Student: What surface does the binder cover on this DinB superfamily protein from Flavobacterium?

Tutor: A short helix rich in aromatic and aliphatic side chains, the loops flanking it, and a few residues from later in the chain. All structures here are computed, and every change in binding is a prediction rather than a measurement.

Student: The target sequence is: MTNLNTLLVQLENHIPNIEKTNSKISNSTIGWQIDHCLMVINGVIGQLAKSNPADFKPKWGFYKWLIFTTGSIPRGKVRAPKVVTPVEIASAEDLKSKLEFTKNNLKQFNELQATSFFNHPIFGNLNVKQSEKFLAIHTQHHLKIIEDILK

The starting binder, a 93-residue helical minibinder, is: GDEFDFFDEDNEDFLDEFAEEIVKELAAFEDEELIKIAKKFLKKVKKLQNIKSPKKKKKLIKKLFKKMLKKLAKFFNPEGAKKIKKIIKKIDQ

Modelled complex:
Amino acid sequence: MTNLNTLLVQLENHIPNIEKTNSKISNSTIGWQIDHCLMVINGVIGQLAKSNPADFKPKWGFYKWLIFTTGSIPRGKVRAPKVVTPVEIASAEDLKSKLEFTKNNLKQFNELQATSFFNHPIFGNLNVKQSEKFLAIHTQHHLKIIEDILK
Amino acid sequence: GDEFDFFDEDNEDFLDEFAEEIVKELAAFEDEELIKIAKKFLKKVKKLQNIKSPKKKKKLIKKLFKKMLKKLAKFFNPEGAKKIKKIIKKIDQ
């Protein structure tokens, strides 16, 4: 599993292409894909930091099992929650600033208790290790979308 | 083992509930193509409700589950699809 720091560098390398689209692959720009990833990463870290570890209550799910076992998200008609859906067109400068913030924000993983959690709308509570793995899977999914847009 | 080992459960009611839960999870994700695949699996599992042999019913449900996984694999990247193929082989063991 590629770590999040490496994935952030890969996202950063696509900033020169933020305006590019390919309707065969996605209705959104590469800039949207980058911004969405950063919103999800920072949102999950925020929830982990605010969670009470004593309240962690994991659950089993078929889709959770499938995603974590395969290490990938299937490409279908799945909508992101509105809080992680970009509504404005981010500039290259904005994305660079968000990337630097996100790189620093990743350091919070070193300070979290093991059962600090993120409450995924489908998977339920994900502890720190599961959340980091989810973020890597999710970010890599969108990086592959970006790469396909550029083909 | 991992979470997939639940097929070693002998509870017949668990397998029906498992199929219904798959549909609920995918419906919550609003993925039309994945939901359609899961609903077909559930429909076929329900047709097995009158089979009295727990061993025969479990074998048939495993076969249906493998078919569902094969259909789902089409929506994964090549690496994910390869892992699904490995899972299907483990179900046969």

The first design combines F18V, F75A and F76Y. Binder F18 rests against target W60 and F62, F75 makes a backbone hydrogen bond with R75, and F76 lies across L66, T70, S72 and P74.

Tutor: It ranks far worse than the start, with no reliable placement on the target. Shrinking two rings and adding a hydroxyl to another may weaken hydrophobic packing, but their effects cannot be separated.

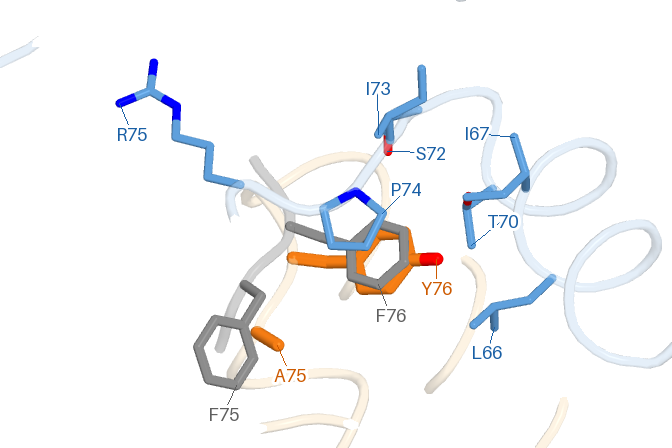
F76Y and F75A near target L66, T70, P74 and R75, with old side chains gray, new ones orange and target residues blue. The close-ups each come from a single predicted structure, whose polar contacts are dashed; the text follows the consensus of the predictions, so the two can differ.

Student: What about F6S alone? Binder F6 leans on target W60.

Tutor: That is predicted to impair binding, and the pose becomes uncertain. Serine is probably too small and polar to cover the tryptophan.

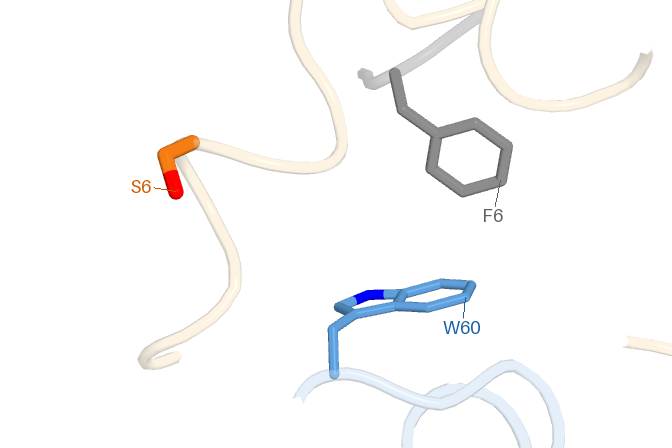
F6S beside target W60, with the variant laid onto the earlier pose.

Student: And F6Y, at the same contact with W60?

Tutor: It also ranks worse, without a dependable pose. Since tyrosine keeps the ring, size cannot be the whole story. Both results suggest a preference for nonpolar phenylalanine.

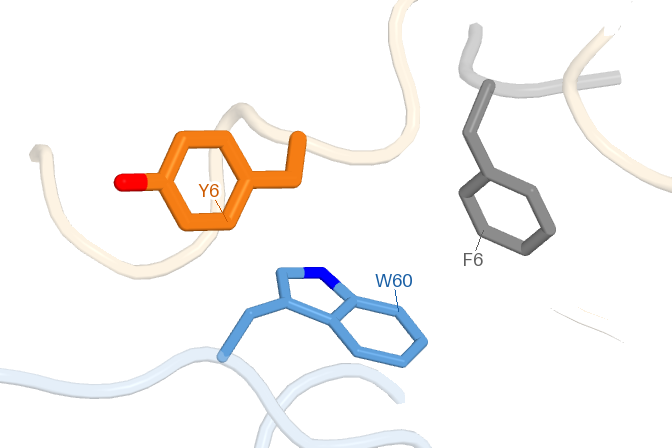
F6Y beside target W60, overlaid on the earlier pose.

Student: Next come E25Q, E30R and L72K. Binder E25 sits against target G61, F62 and Y63, hydrogen bonding to the backbone of the latter two. E30 grazes R79, and L72 contacts F62.

Tutor: This design is predicted to bind far worse, and no clear binding mode emerges. Glutamine may accept those hydrogen bonds less well, while lysine brings charge to a hydrophobic contact. Any of the substitutions could contribute.

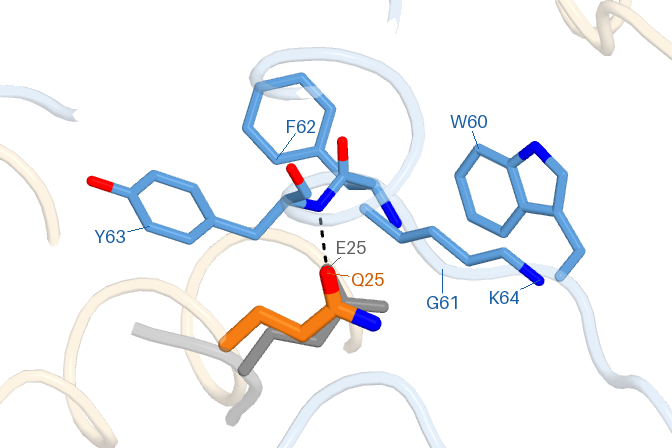
E25Q near target G61, F62 and Y63.

Student: How about F4D, E25R and F75L? Binder F4 touches target W65, while E25 and F75 make the backbone bonds already described.

Tutor: Together they are predicted to be very harmful, leaving the binder's position unresolved. Arginine cannot mimic a carboxylate, and aspartate is a poor cover for tryptophan, though neither explanation is tested alone.

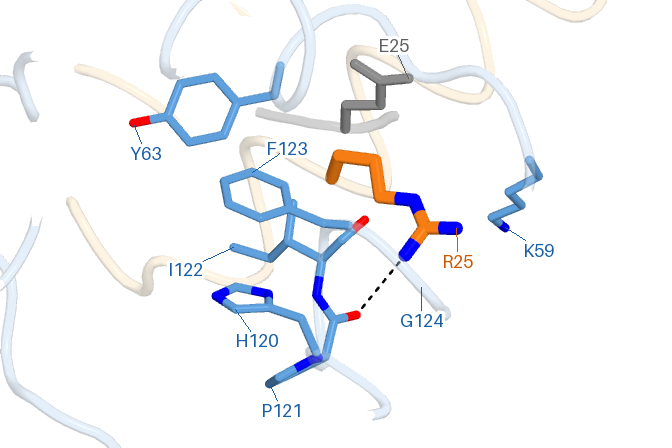
E25R with target Y63, P121, I122 and F123.

Student: Another design joins E25Q, E30Y and L69P. Binder E25 holds the target backbone, E30 skims R79, and L69 meets F62.

Tutor: It ranks far worse, with no trustworthy pose. Position 25 changes again, but a proline inside the binder's fourth helix could be disruptive enough by itself.

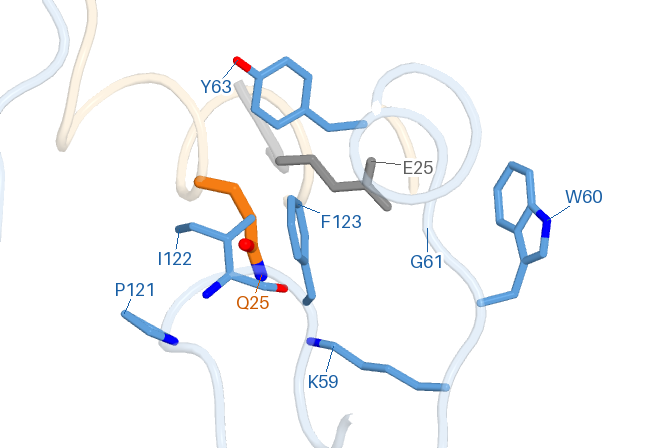
E25Q near target G61, Y63 and I122, superimposed on the earlier pose.

Student: What does N77G do? Binder N77, in a loop, only brushes target S72.

Tutor: It is predicted to be harmless but no help, so the start remains the running best. Glycine makes no lasting target contact. Nearby, binder D31 and L34 engage target K77, while some hydrophobic contacts drop away. The asparagine seems to contribute little.

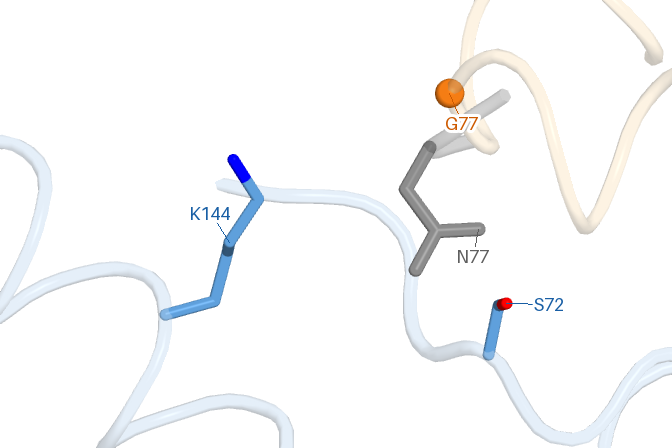
N77G with target S72 and K144.

Student: And N77D, replacing the same light contact with S72?

Tutor: This is predicted to improve binding and becomes the running best. The aspartate forms a salt bridge with target K144, and binder D31 and E33 pair with target K77. Several surrounding changes also appear with glycine, so the added negative charge near K144 is the likeliest reason.

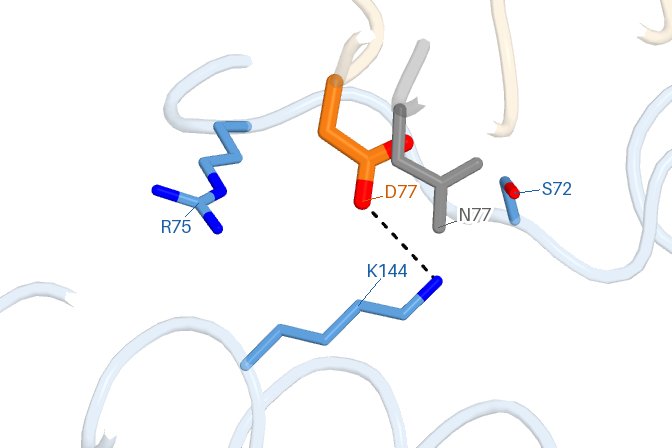
N77D with target S72, R75 and K144.

Student: With N77D retained, what about I22V, K40D and K57R? Binder I22 touches target F62, and neither lysine has a steady contact.

Tutor: The design ranks about level with the running best and is not kept. Valine still reaches F62, and the other positions stay clear of the target. A slightly smaller hydrophobic side chain appears tolerable here.

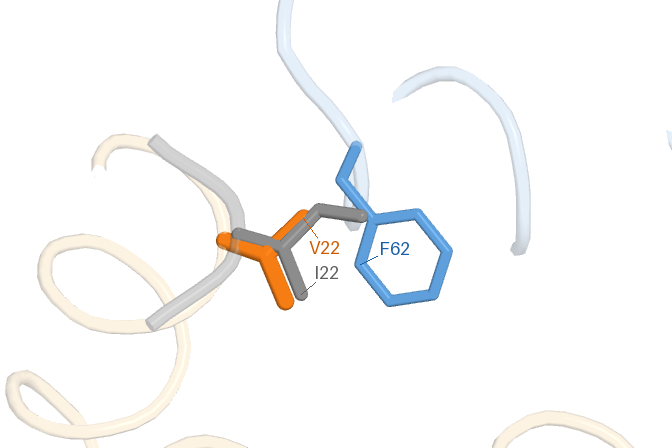
I22V beside target F62.

Student: Now I22V comes with L34D and E79Q. Binder I22 contacts target F62, L34 lies against K77, and E79 has a salt bridge with K144.

Tutor: Binding is predicted to be worse. V22 keeps its contact. D34 gains a salt bridge with target K77, but binder E33 loses its own, and Q79 only hydrogen bonds to K144. Given valine's earlier tolerance, the other substitutions are the likelier causes.

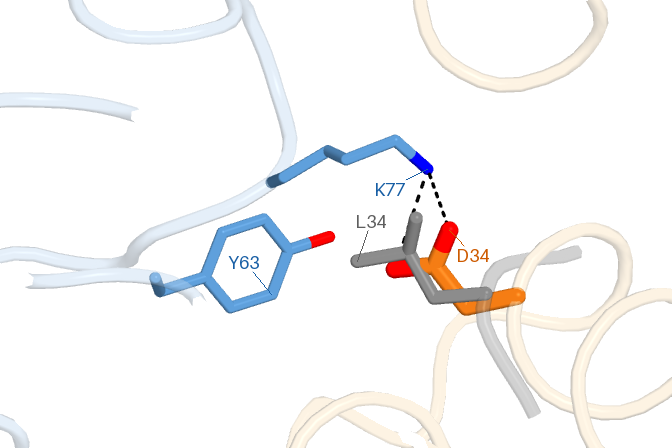
L34D near target Y63 and K77.

Student: What of L26M, L34T and G80S? In the running best, binder L26 touches target F62, L34 touches K77, and G80 just reaches T70 and S72.

Tutor: The combination is predicted to be harmful. The pose shifts, with M26 against Y63, T34 against P74, and S80 hydrogen bonding to S72 and the T70 backbone. Binder D31 loses its salt bridge, and E25 its packing against F62. The new bonds may not repay that rearrangement.

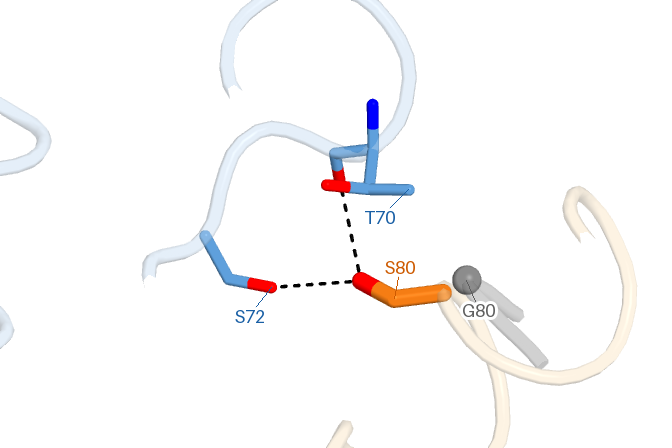
G80S near target T70 and S72, with the old binder laid onto the new pose.

Student: Then A28V? Binder A28 has no consistent target contact in the running best.

Tutor: Predicted binding is essentially unchanged, and alanine stays. Valine reaches target I122, but that extra contact apparently adds little.

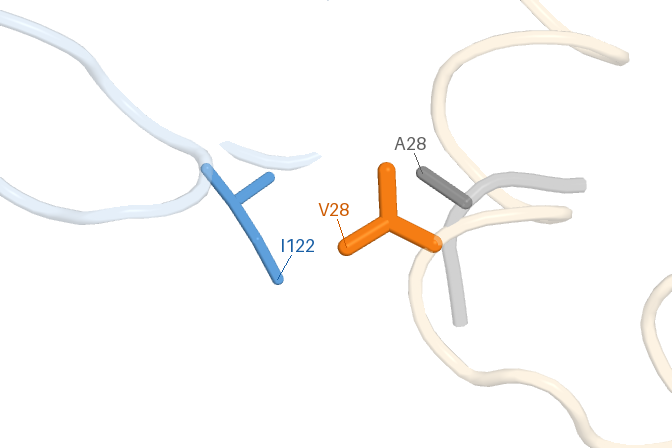
A28V beside target I122.

Student: Consider E33K, M68I and F76Y. Binder E33 pairs with target K77, M68 contacts F62, and F76 nestles among L66, I67, S72, I73 and P74.

Tutor: That ranks far worse. K33 and I68 lose touch with the target, Y76 no longer meets I67, and binder D31 loses its bridge to K77, although E30 gains one to R79. Charge reversal and looser hydrophobic packing could both matter.

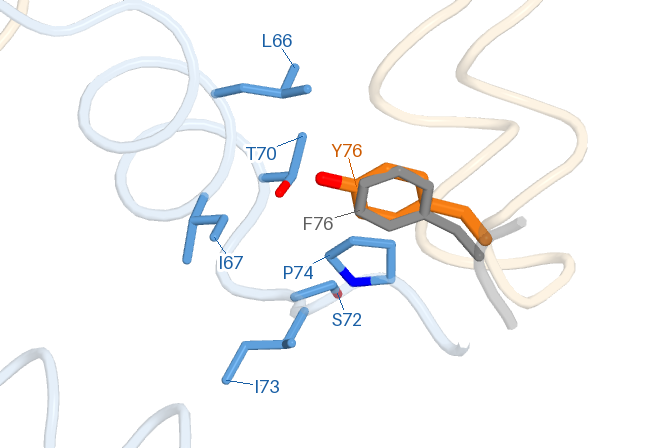
F76Y among target L66, I67, S72, I73 and P74.

Student: What happens with E25K alone, replacing the glutamate bonded to the backbone of target F62 and Y63?

Tutor: It is predicted to impair binding severely, and no convincing pose remains. This isolates position 25. The carboxylate probably accepts hydrogen bonds from backbone NH groups at the start of the target helix. Lysine and arginine cannot do that, and neutral glutamine would do it more weakly, which fits every design changing this residue.

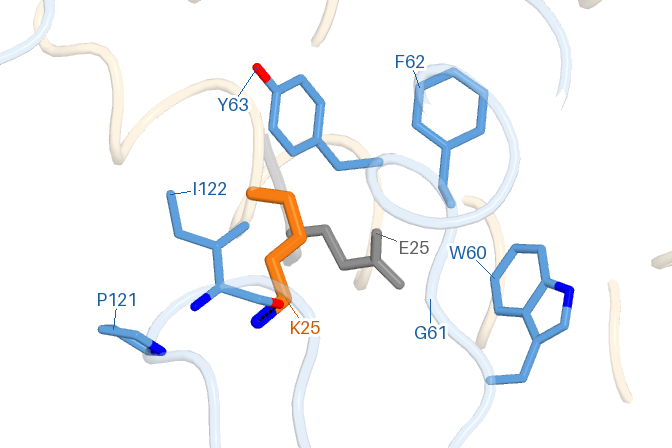
E25K near target G61, F62, Y63 and I122.

Student: Next are F29E, E30G and D31N. Binder F29 touches target Y63, V78 and I122, E30 has no stable partner, and D31 forms a salt bridge with K77.

Tutor: The design is predicted to bind better and takes over as the running best. E29 hydrogen bonds to Y63 while still lying against it and I122. G30 and N31 make only glancing contacts. The bridges to target K77 disappear, but binder F18, L26 and L34 regain F62, Y63 and P74, respectively. The new bond and a more flexible loop may improve the fit, though no substitution can take sole credit.

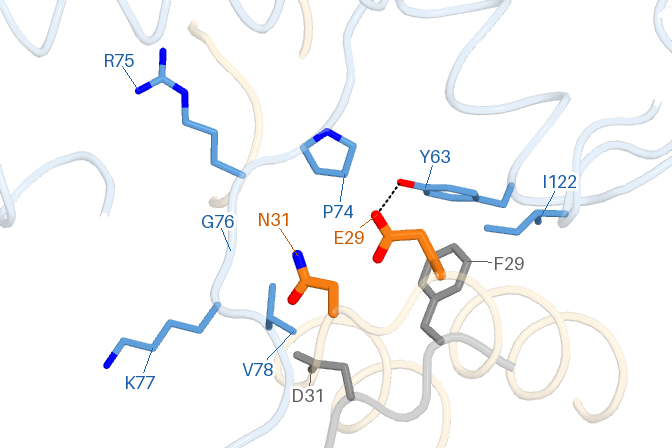
F29E and D31N near target Y63, G76, K77, V78 and I122.

Student: On that background, what about L34R? Binder L34 now rests against target P74.

Tutor: It is predicted to be helpful, giving a new running best. Arginine keeps the P74 contact and hydrogen bonds to the R75 backbone. Binder E29 and N31 also gain bonds to the backbone of target R79 and K77. Arginine's length probably lets it both cover the proline and reach a carbonyl, which the shorter aspartate and threonine would struggle to do.

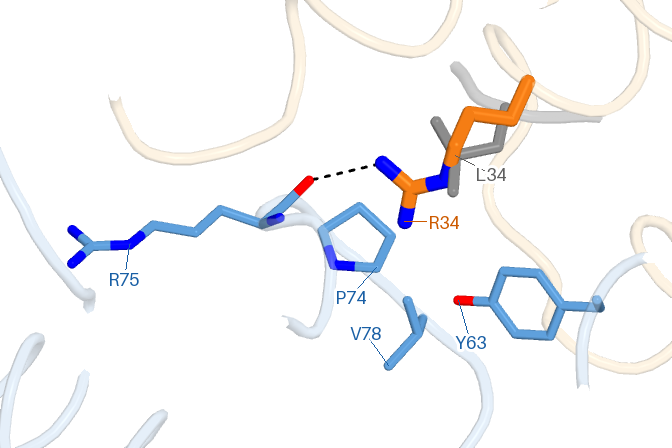
L34R with target Y63, P74, R75 and V78.

Student: And G30E, L72M and F76I? Binder G30 skirts target K77, V78 and R79, L72 contacts F62, and F76 fills the space by L66, I67, S72, I73 and P74.

Tutor: These are predicted to make binding far worse. I76 retains only P74, M72 leaves F62, and E30 merely grazes K77. Binder A27 and E29 lose their hydrogen bonds to R79, although D77 gains one to S72. Lost hydrophobic contact is a plausible cause, as is losing glycine's flexibility.

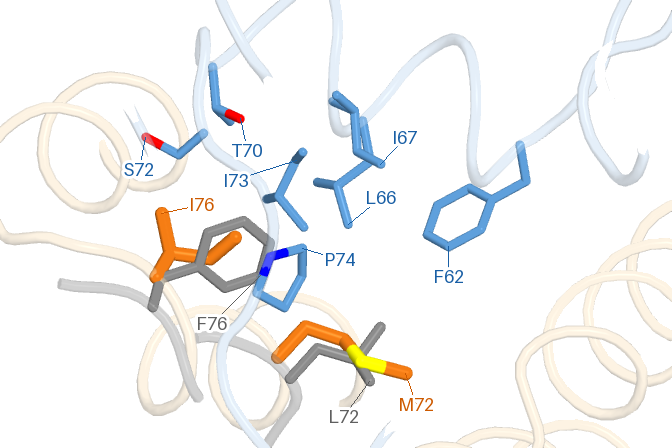
F76I and L72M near target F62, L66, I67 and P74.

Student: Which design is best overall?

Tutor: The one carrying N77D, F29E, E30G, D31N and L34R, which ranks far better than the start and has a confidently predicted interface.

Its sequence is: GDEFDFFDEDNEDFLDEFAEEIVKELAAEGNEERIKIAKKFLKKVKKLQNIKSPKKKKKLIKKLFKKMLKKLAKFFDPEGAKKIKKIIKKIDQ

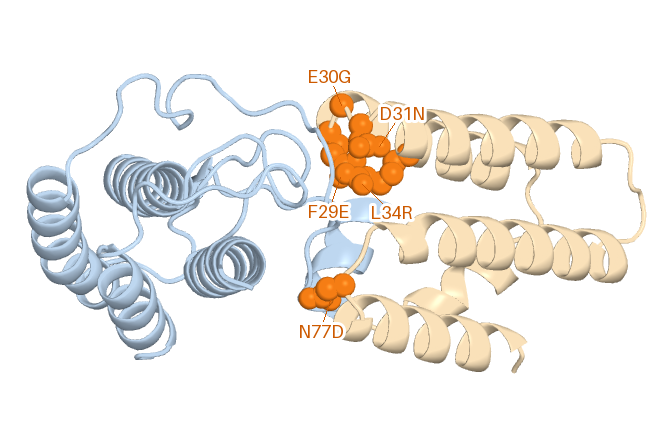
The final complex, with the target pale blue, the binder pale orange and side chains that differ from the start as orange spheres.

Student: So what does this target want from a binder?

Tutor: The predictions favor a hydrophobic face bordered by well-placed polar groups. Binder F6 and F18 cover target W60, while I22, F65, M68, L69 and L72 surround F62. F76 fits between the target's short helix and P74. Single substitutions support phenylalanine at binder position 6, glutamate at 25 for the backbone of F62 and Y63, aspartate at 77 for K144, and arginine at 34 for P74 and the R75 backbone. E29, G30 and N31 are favored as a group along target Y63 and the loop that follows P74.

The predictions disfavor replacing E25 or making position 6 more polar. Changes to L72 and F76 also look risky, though that evidence comes only from combined substitutions. An added contact is not enough in itself, and salt bridges to target K77 appear dispensable when the surrounding fit improves.